# A helical minibinder against a Rhodobacterales DNA gyrase inhibitor

A methionine stands on a loop of the target, a DNA gyrase inhibitor from Rhodobacterales, beside a helix and a hydrophobic patch. The binder, 64 residues long, meets this site with helices 1 and 4. All structures and binding outcomes here are computational estimates, and none has been measured.

Target: MAMFPVHIRETSPRRLAALRHTGSFEEIGATFGQICQILEERSLLSQAGCMIGVYWDNPLLAPPGALHSHAGIDLPEAMEIAPPLEELRLSGGRHAVLQYTGPYSGLARAYRYFFSQWLPEAREIQAEGPLIEIYRNAAMETPSDQLVTEICVPLL

Starting binder: RRSKIMKFIVFFEFNGEKNLEKSFKNLSEVLGEDLSGLMKSLSPEEAVAYLQKKADELREEWKQ

Co-folded model of the target and the binder:
């Protein structure tokens, strides 16, 4: 059995309400907090889908001050996205999707398996595009050991 | 109130033991208590366990 399940999928496009995050990806939790607070204040949080992290830069190849990401959340197409939130559309496409269950602090182990073992053994090549983390269940309602996160890596 | 609970839980879940000071600050705002003395008395492992327990309790409150 694989240490973490990984499946290759053709992912669908997504529309997100998002805030930009610059700097260390470890600090993105504060930005997610801000987006959730804005949605709660606008009475939209109950209609939101998944929180989604969108990471544009490789932390191994860029200084921390140059790292760019978005903290995003799914909203229905009919819902208006107003400042300071931005609309971010993800085009989808062929991705390797790793499923991780557990506290977010344990994601490092999943990344290590994904890039050091799974990708080389599957002989897949990472494509250009952002790395996407989909937080499948709500942190507000789910114990940490039951949180489900999908790590999505674009493939050629 | 609900915003503060959400801020605490989201921040703690993303940061874990990497920024305990900020997690305790956020929790202090939820509880209306100064937790700095408690934070100083706990090892990192004890602090994470304490924050986790509080997060679980606040999740139950949030669901109401």
């Amino acid at each position: 059995m694989a240490m973490f399940p990984v499946h290759i999928r053709e992912t669908s496009p997504r529309r997100l309400a998002a805030l930009r995050h610059t700097g260390s990806f470890e600090e993105i939790g504060a930005t997610f907090g801000q987006i959730c607070q804005i949605l709660e204040e606008r009475s939209l949080l109950s209609q939101a889908g998944c929180m989604i992290g969108v990471y544009w830069d490789n932390p191994l190849l860029a200084p921390p001050g140059a790292l760019h990401s978005h903290a995003g959340i799914d909203l229905p197409e009919a819902m208006e996205i107003a400042p300071p939130l931005e609309e971010l559309r993800l085009s989808g496409g062929r991705h390797a999707v790793l499923q991780y269950t557990g506290p977010y602090s344990g994601l490092a182990r999943a990344y290590r398996y994904f890039f050091s073992q799974w990708l080389p053994e599957a002989r897949e090549i990472q494509a250009e595009g952002p790395l996407i983390e989909i937080y499948r269940n709500a942190a507000m309602e789910t114990p940490s050991d039951q949180l489900v996160t999908e790590i999505c890596v674009p493939l050629l | 109130r609900r915003s503060k609970i959400m801020k605490f839980i989201v921040f703690f879940e993303f940061n874990g033991e990497k920024n305990l000071e900020k997690s305790f600050k956020n929790l202090s705002e939820v509880l209306g208590e100064d937790l700095s003395g408690l934070m100083k008395s706990l090892s990192p492992e004890e602090a994470v366990a304490y924050l986790q327990k509080k997060a679980d309790e606040l999740r139950e409150e949030w669901k109401q």

That methionine is the target's M140, contacted at the start by the binder's M6, I9, R59 and W62. Every change is made in the binder, and each mutant is built from and compared with the best design so far.

## The M140 loop and the neighbouring helix

R59V is predicted to leave binding about the same. On helix 4, R59 hydrogen-bonds to the backbone of target A139 and T142 and lies against M140 and T142, whereas valine keeps only the M140 contact. Binder E13 and Q52 also lose their hydrogen bonds to target S144, while binder S3 gains one to target E41. The arginine's bonds seem dispensable here, but with no gain, the starting design stays.

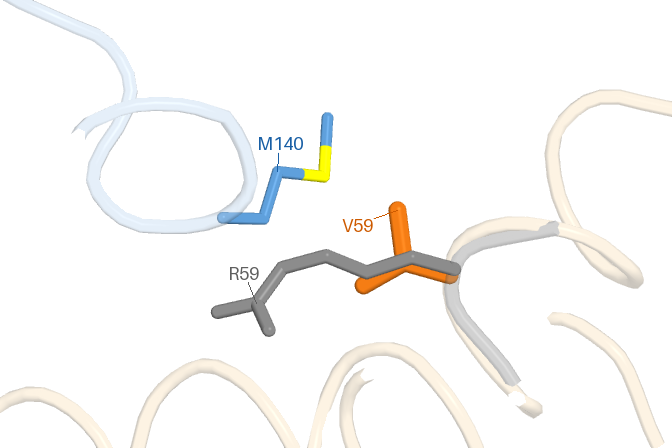
R59V beside target M140, with the old binder laid onto the new pose; in close-ups the old side chain is gray, the new one orange and target residues blue. These views use one predicted model apiece and draw its polar contacts as dashes; the text counts only contacts that most of the models share.

E13H is predicted to weaken binding. From helix 1, the glutamate rests against target Y104, S144 and L147 and hydrogen-bonds to S144. The histidine mutant cannot be placed reliably on the target, perhaps because a rigid ring lacks glutamate's reach and charge.

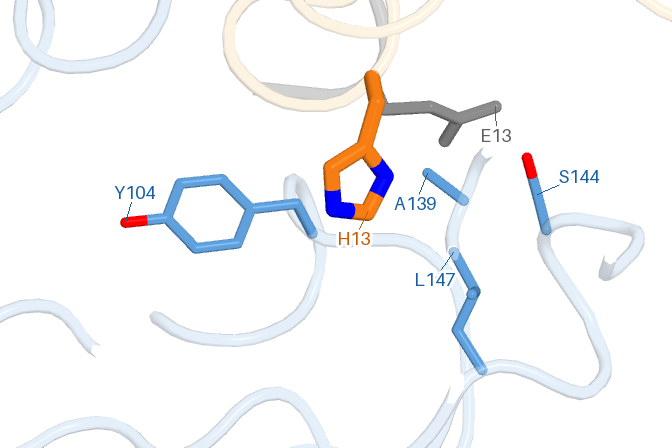
E13H with target Y104, A139, S144 and L147.

V10T/F14E is predicted to impair binding severely. On helix 1, V10 contacts target F32 and G33, and F14 sits among I28, G29, F32, M51, Y104 and Y135. The mutant's placement is uncertain. Putting a hydroxyl and a charge into this largely nonpolar patch is probably costly, though their shares cannot be separated.

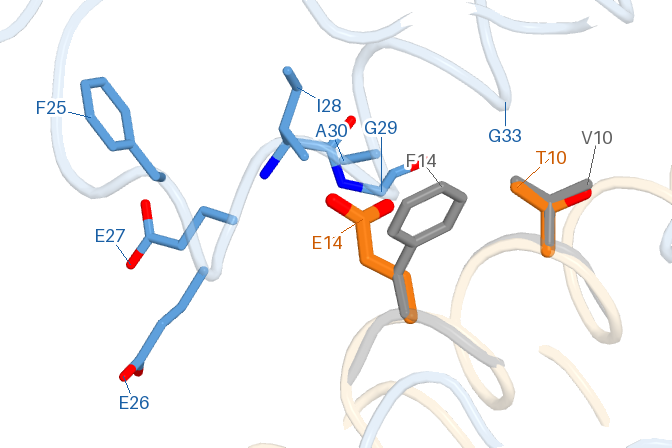
V10T/F14E laid onto the earlier design's pose, near target I28, G29, A30 and G33.

Q52L is predicted to be harmless, without improving anything. The glutamine on helix 4 hydrogen-bonds to target S144, which leucine only grazes. That bond appears to add little, and Q52 stays.

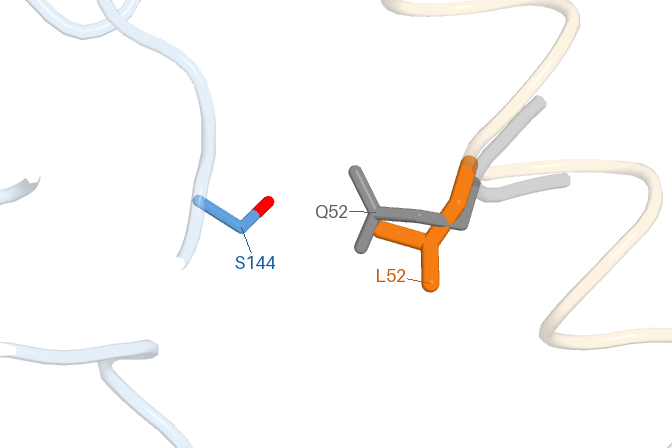
Q52L next to target S144.

With R2E/M6T, binding is predicted to weaken. Near the start of helix 1, R2 forms a salt bridge with target E40, and M6 lies across C36, E40, L45 and M140. No dependable arrangement emerges for the mutant. Charge repulsion from E40 could be responsible, as could threonine's shorter, more polar side chain.

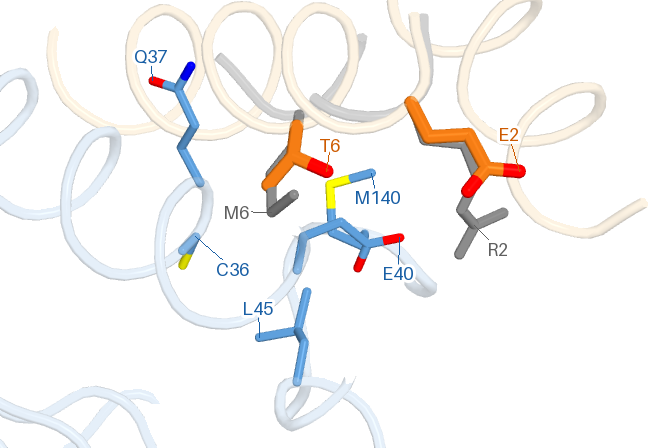
R2E/M6T with target C36, Q37, E40, L45 and M140.

I9R/R59K is predicted to be very harmful. I9 normally rests on target M140 while R59 holds the surrounding loop, and the mutant's position is left unresolved. Since position 59 tolerates valine, the charge replacing I9 is the likelier cause, although it is not tested alone.

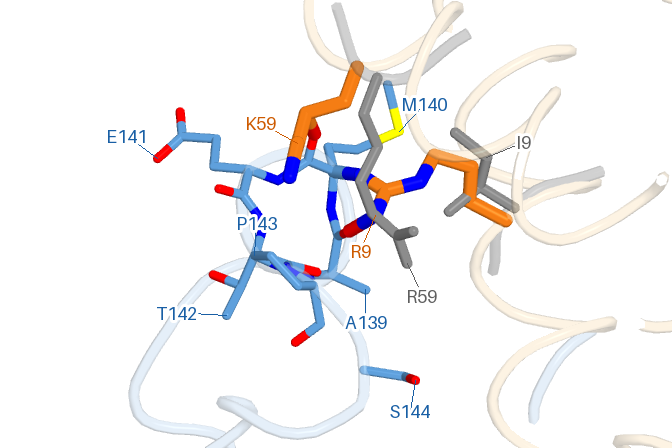
I9R/R59K along the target loop from A139 to S144.

## Helix 1 along the target's hydrophobic face

V10L is predicted to strengthen binding greatly. Valine touches target F32 and G33, while leucine keeps F32 and trades G33 for C36 and M51. The longer side chain probably fills nonpolar space that valine cannot reach, and leucine also suits a helix better. This mutant becomes the best design so far.

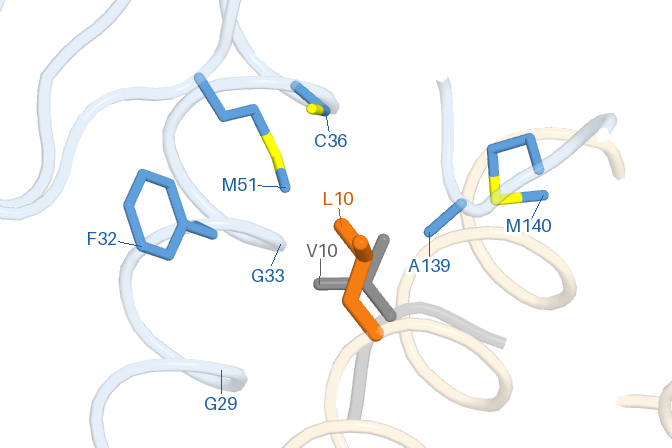
V10L among target F32, G33, C36 and M51.

M6L/F11E/E13D is predicted to impair binding. L6 keeps target C36, L45 and M140 but loses E40, and E11 touches A30 as phenylalanine did. The shorter D13 still meets Y104 but no longer hydrogen-bonds to S144. Binder N15 also loses its bond to the backbone of target E26. Reduced reach at position 13 may matter, as may a new acid near target E26 and E27.

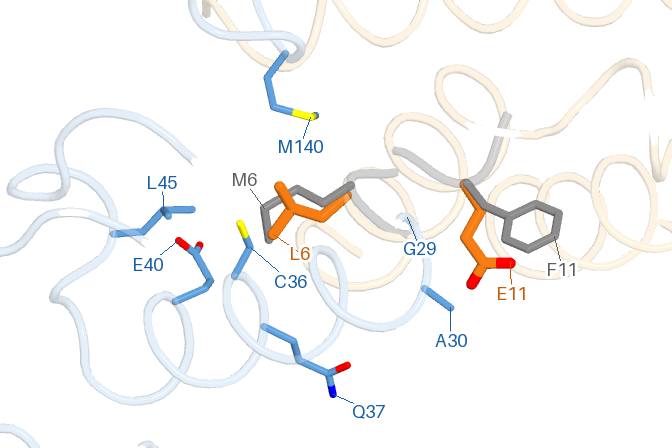
The M6L and F11E changes with target A30, C36, L45 and M140.

For M6W/R59Q, the prediction is much weaker binding. M6 and R59 both contact target M140 beforehand, and the mutant has no trustworthy modelled complex. Tryptophan may be too bulky for the space among C36, L45 and M140, though a contribution from Q59 cannot be excluded.

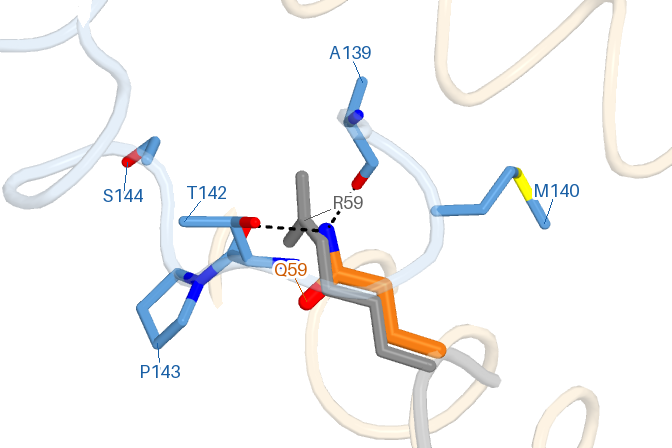
The R59Q change with target A139, M140, T142, P143 and S144.

N15Q/K63L is predicted to make little difference. On helix 1, Q15 preserves asparagine's hydrogen bond to the target's E26 backbone and also leans on that residue. On helix 4, L63 lies against target E141 as lysine did. The contacts are largely conserved, and neither change is kept.

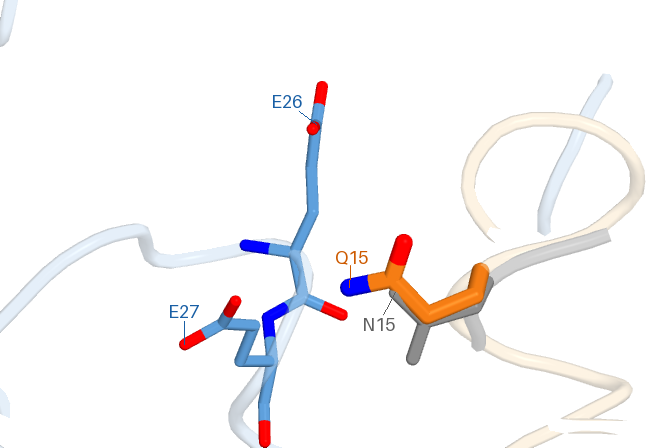
The N15Q change near target E26 and E27.

I5M/E13L is predicted to weaken binding sharply. Either residue at position 5 only brushes target M140. L13 contacts Y104 and A139 but cannot hydrogen-bond to S144. Binder Q52 loses its S144 bond too, and binder W62 leaves target L45. Together with the histidine and aspartate mutants, this suggests a preference for glutamate's length and polar tip.

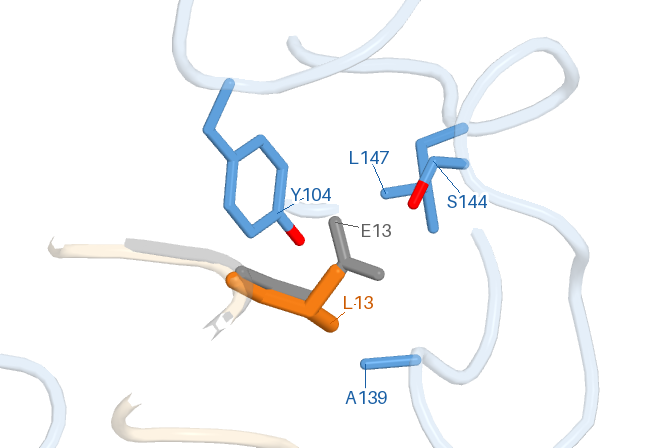
The E13L change with target Y104, A139, S144 and L147.

I5L/L10F/N15S is predicted to improve binding. F10 keeps target F32, C36 and M51 and extends to G29, G33, A139 and M140, spanning from helix to loop. The glycines, lacking side chains, plausibly leave room for its ring. L5 remains marginal to M140, and S15 touches E26 without asparagine's hydrogen bond.

Elsewhere, binder F11 reaches target E27, and binder E13 gains contact with S144 and a backbone hydrogen bond with target S105. Contacts are lost from binder M6 to E40 and from F14 to M51, as is binder K18's salt bridge with E26. F10 is the likeliest contributor, but is not isolated. All three changes are carried forward.

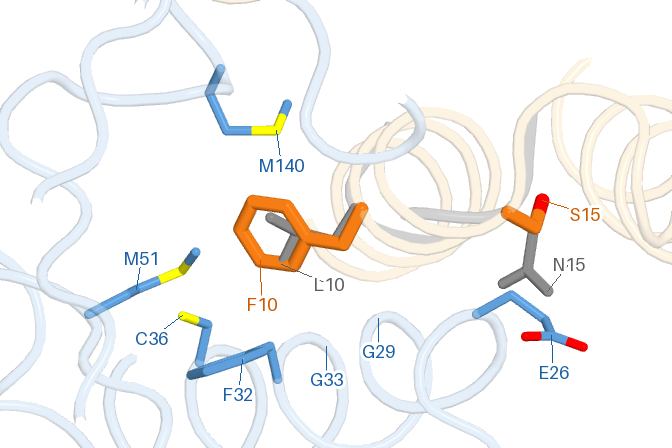
The L10F and N15S changes with target E26, G29, F32, G33, C36, M51 and M140.

K4E/F11Y is predicted to be helpful. Position 4 has no consistent contact with the target before or after. Y11 gives up phenylalanine's contact with target A30 but stays against E27 and now hydrogen-bonds to it, a natural pairing of hydroxyl and acid. Binder F14 regains target M51, while binder E13 loses its S105 bond and its packing against S144 and L147. The tyrosine may explain the gain, though E4 could act indirectly. Both changes join the best design so far.

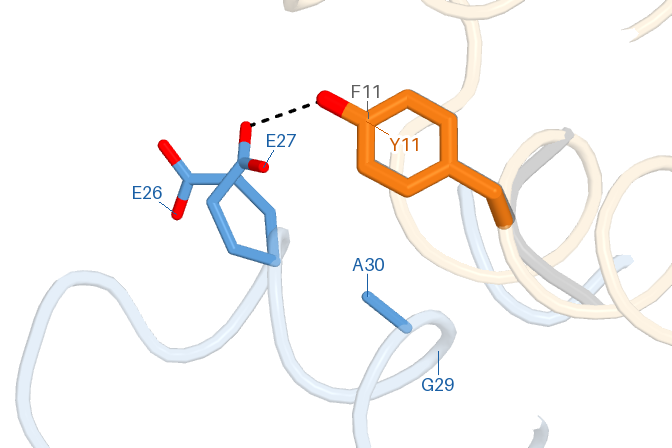
The F11Y change with target E26, E27, G29 and A30.

## Helix 4 and the edges of the site

D56E/R59K is predicted to leave binding essentially unchanged. D56 hardly meets target P143, whereas E56 rests on it and hydrogen-bonds to S144, including its backbone. K59 keeps the bonds to the A139 and T142 backbone and the M140 contact, and adds a bond to S144, but loses packing on T142 and P143. Binder K63 loses its bond to the target's E141 backbone. Exposed hydrogen bonds compete with water, which may explain why the additions bring no net benefit. Neither change is kept.

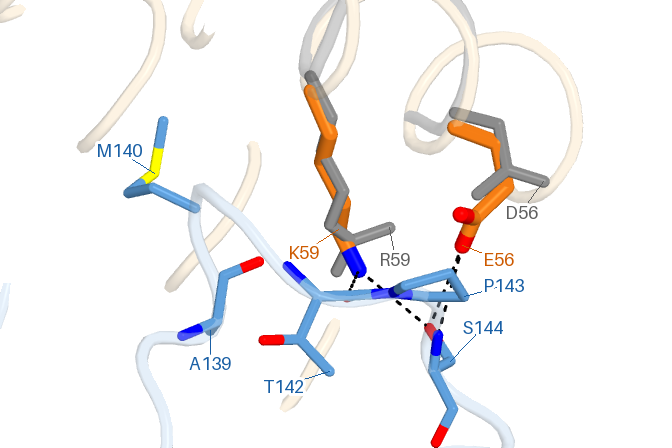
D56E/R59K with target A139, M140, T142, P143 and S144.

M6F/E13Y/W62Y is predicted to impair binding greatly. F6 keeps target C36 and M140 but exchanges L45 for Q37 and E40. Y13 contacts Y104, A139, S144 and L147 without glutamate's hydrogen bond, and Y62 stays on M140, which binder L5 now also reaches. Hydrogen bonds disappear from binder Q52 to S144, R59 to A139 and K63 to E141. The rings at positions 6 and 13 may disturb the fit along the loop despite touching more of the target.

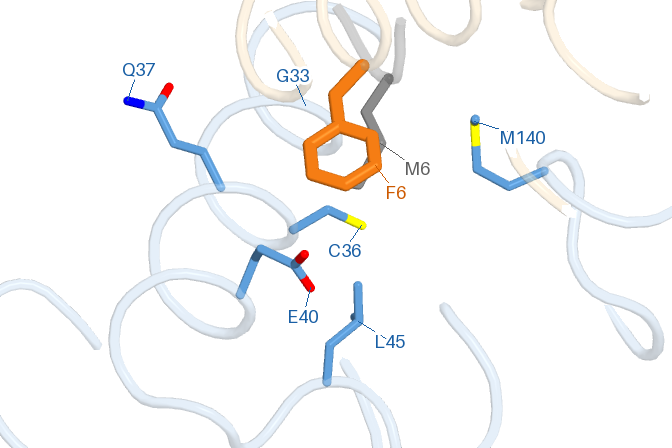
The M6F change among target C36, Q37, E40, L45 and M140.

R2N/N19E/Q52H is predicted to be harmful. N2 loses the salt bridge and only skims target E40 and M140. Loop residue 19 goes from a faint contact with target E27 to nothing persistent, and H52 loses the S144 hydrogen bond. Helix 1 contacts also shift: S3 moves from target Q37 to G33, L5 gains M140, M6 trades L45 for F32, and F10 loses G33. Since Q52L is tolerated, the missing salt bridge is a plausible but unisolated cause.

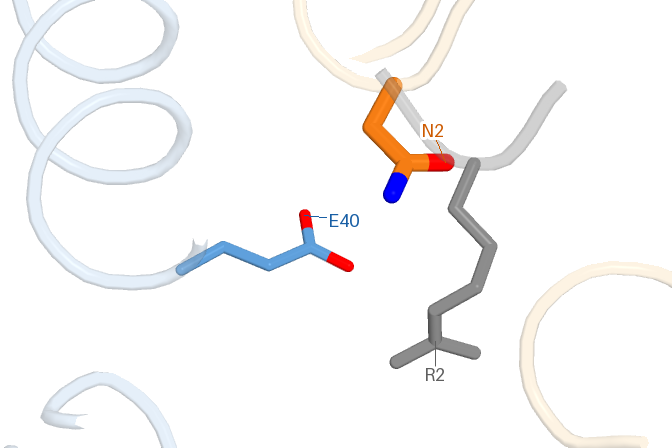
The R2N change opposite target E40.

## The whole interface

The best design overall is K4E/I5L/V10F/F11Y/N15S relative to the start. It is predicted to bind much more strongly, and its interface is modelled with confidence.

Final binder: RRSELMKFIFYFEFSGEKNLEKSFKNLSEVLGEDLSGLMKSLSPEEAVAYLQKKADELREEWKQ

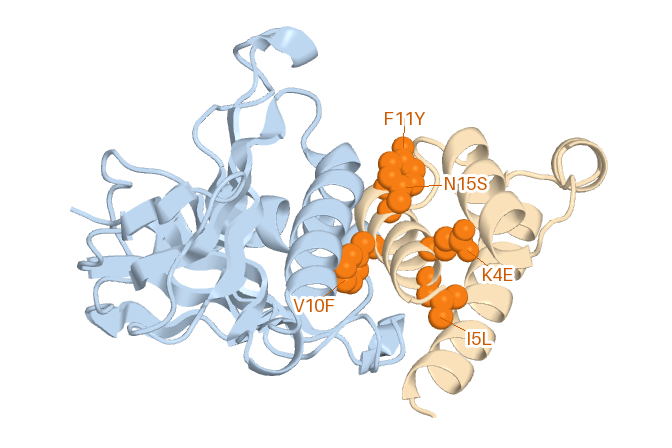
The final complex, with the target pale blue, the binder pale orange and side chains that differ from the start as orange spheres.

The predictions favor a hydrophobic core on helix 1. Position 10 wants a large nonpolar side chain, leucine or phenylalanine, against target F32, C36 and M51, with F14 alongside reaching Y104 and Y135. Binder M6, I9 and W62 cover target M140, although the evidence for keeping them comes only from combined changes.

Around this core, the predictions favor glutamate at 13 for target S144 and, less certainly, tyrosine at 11 for E27 and arginine at 2 for E40. Positions 15, 52, 56, 59 and 63 appear more permissive. The changes to avoid are polar or charged groups at 9, 10 and 14, aromatic rings at 6, and replacements of E13, since every mutant carrying one is predicted to bind more weakly.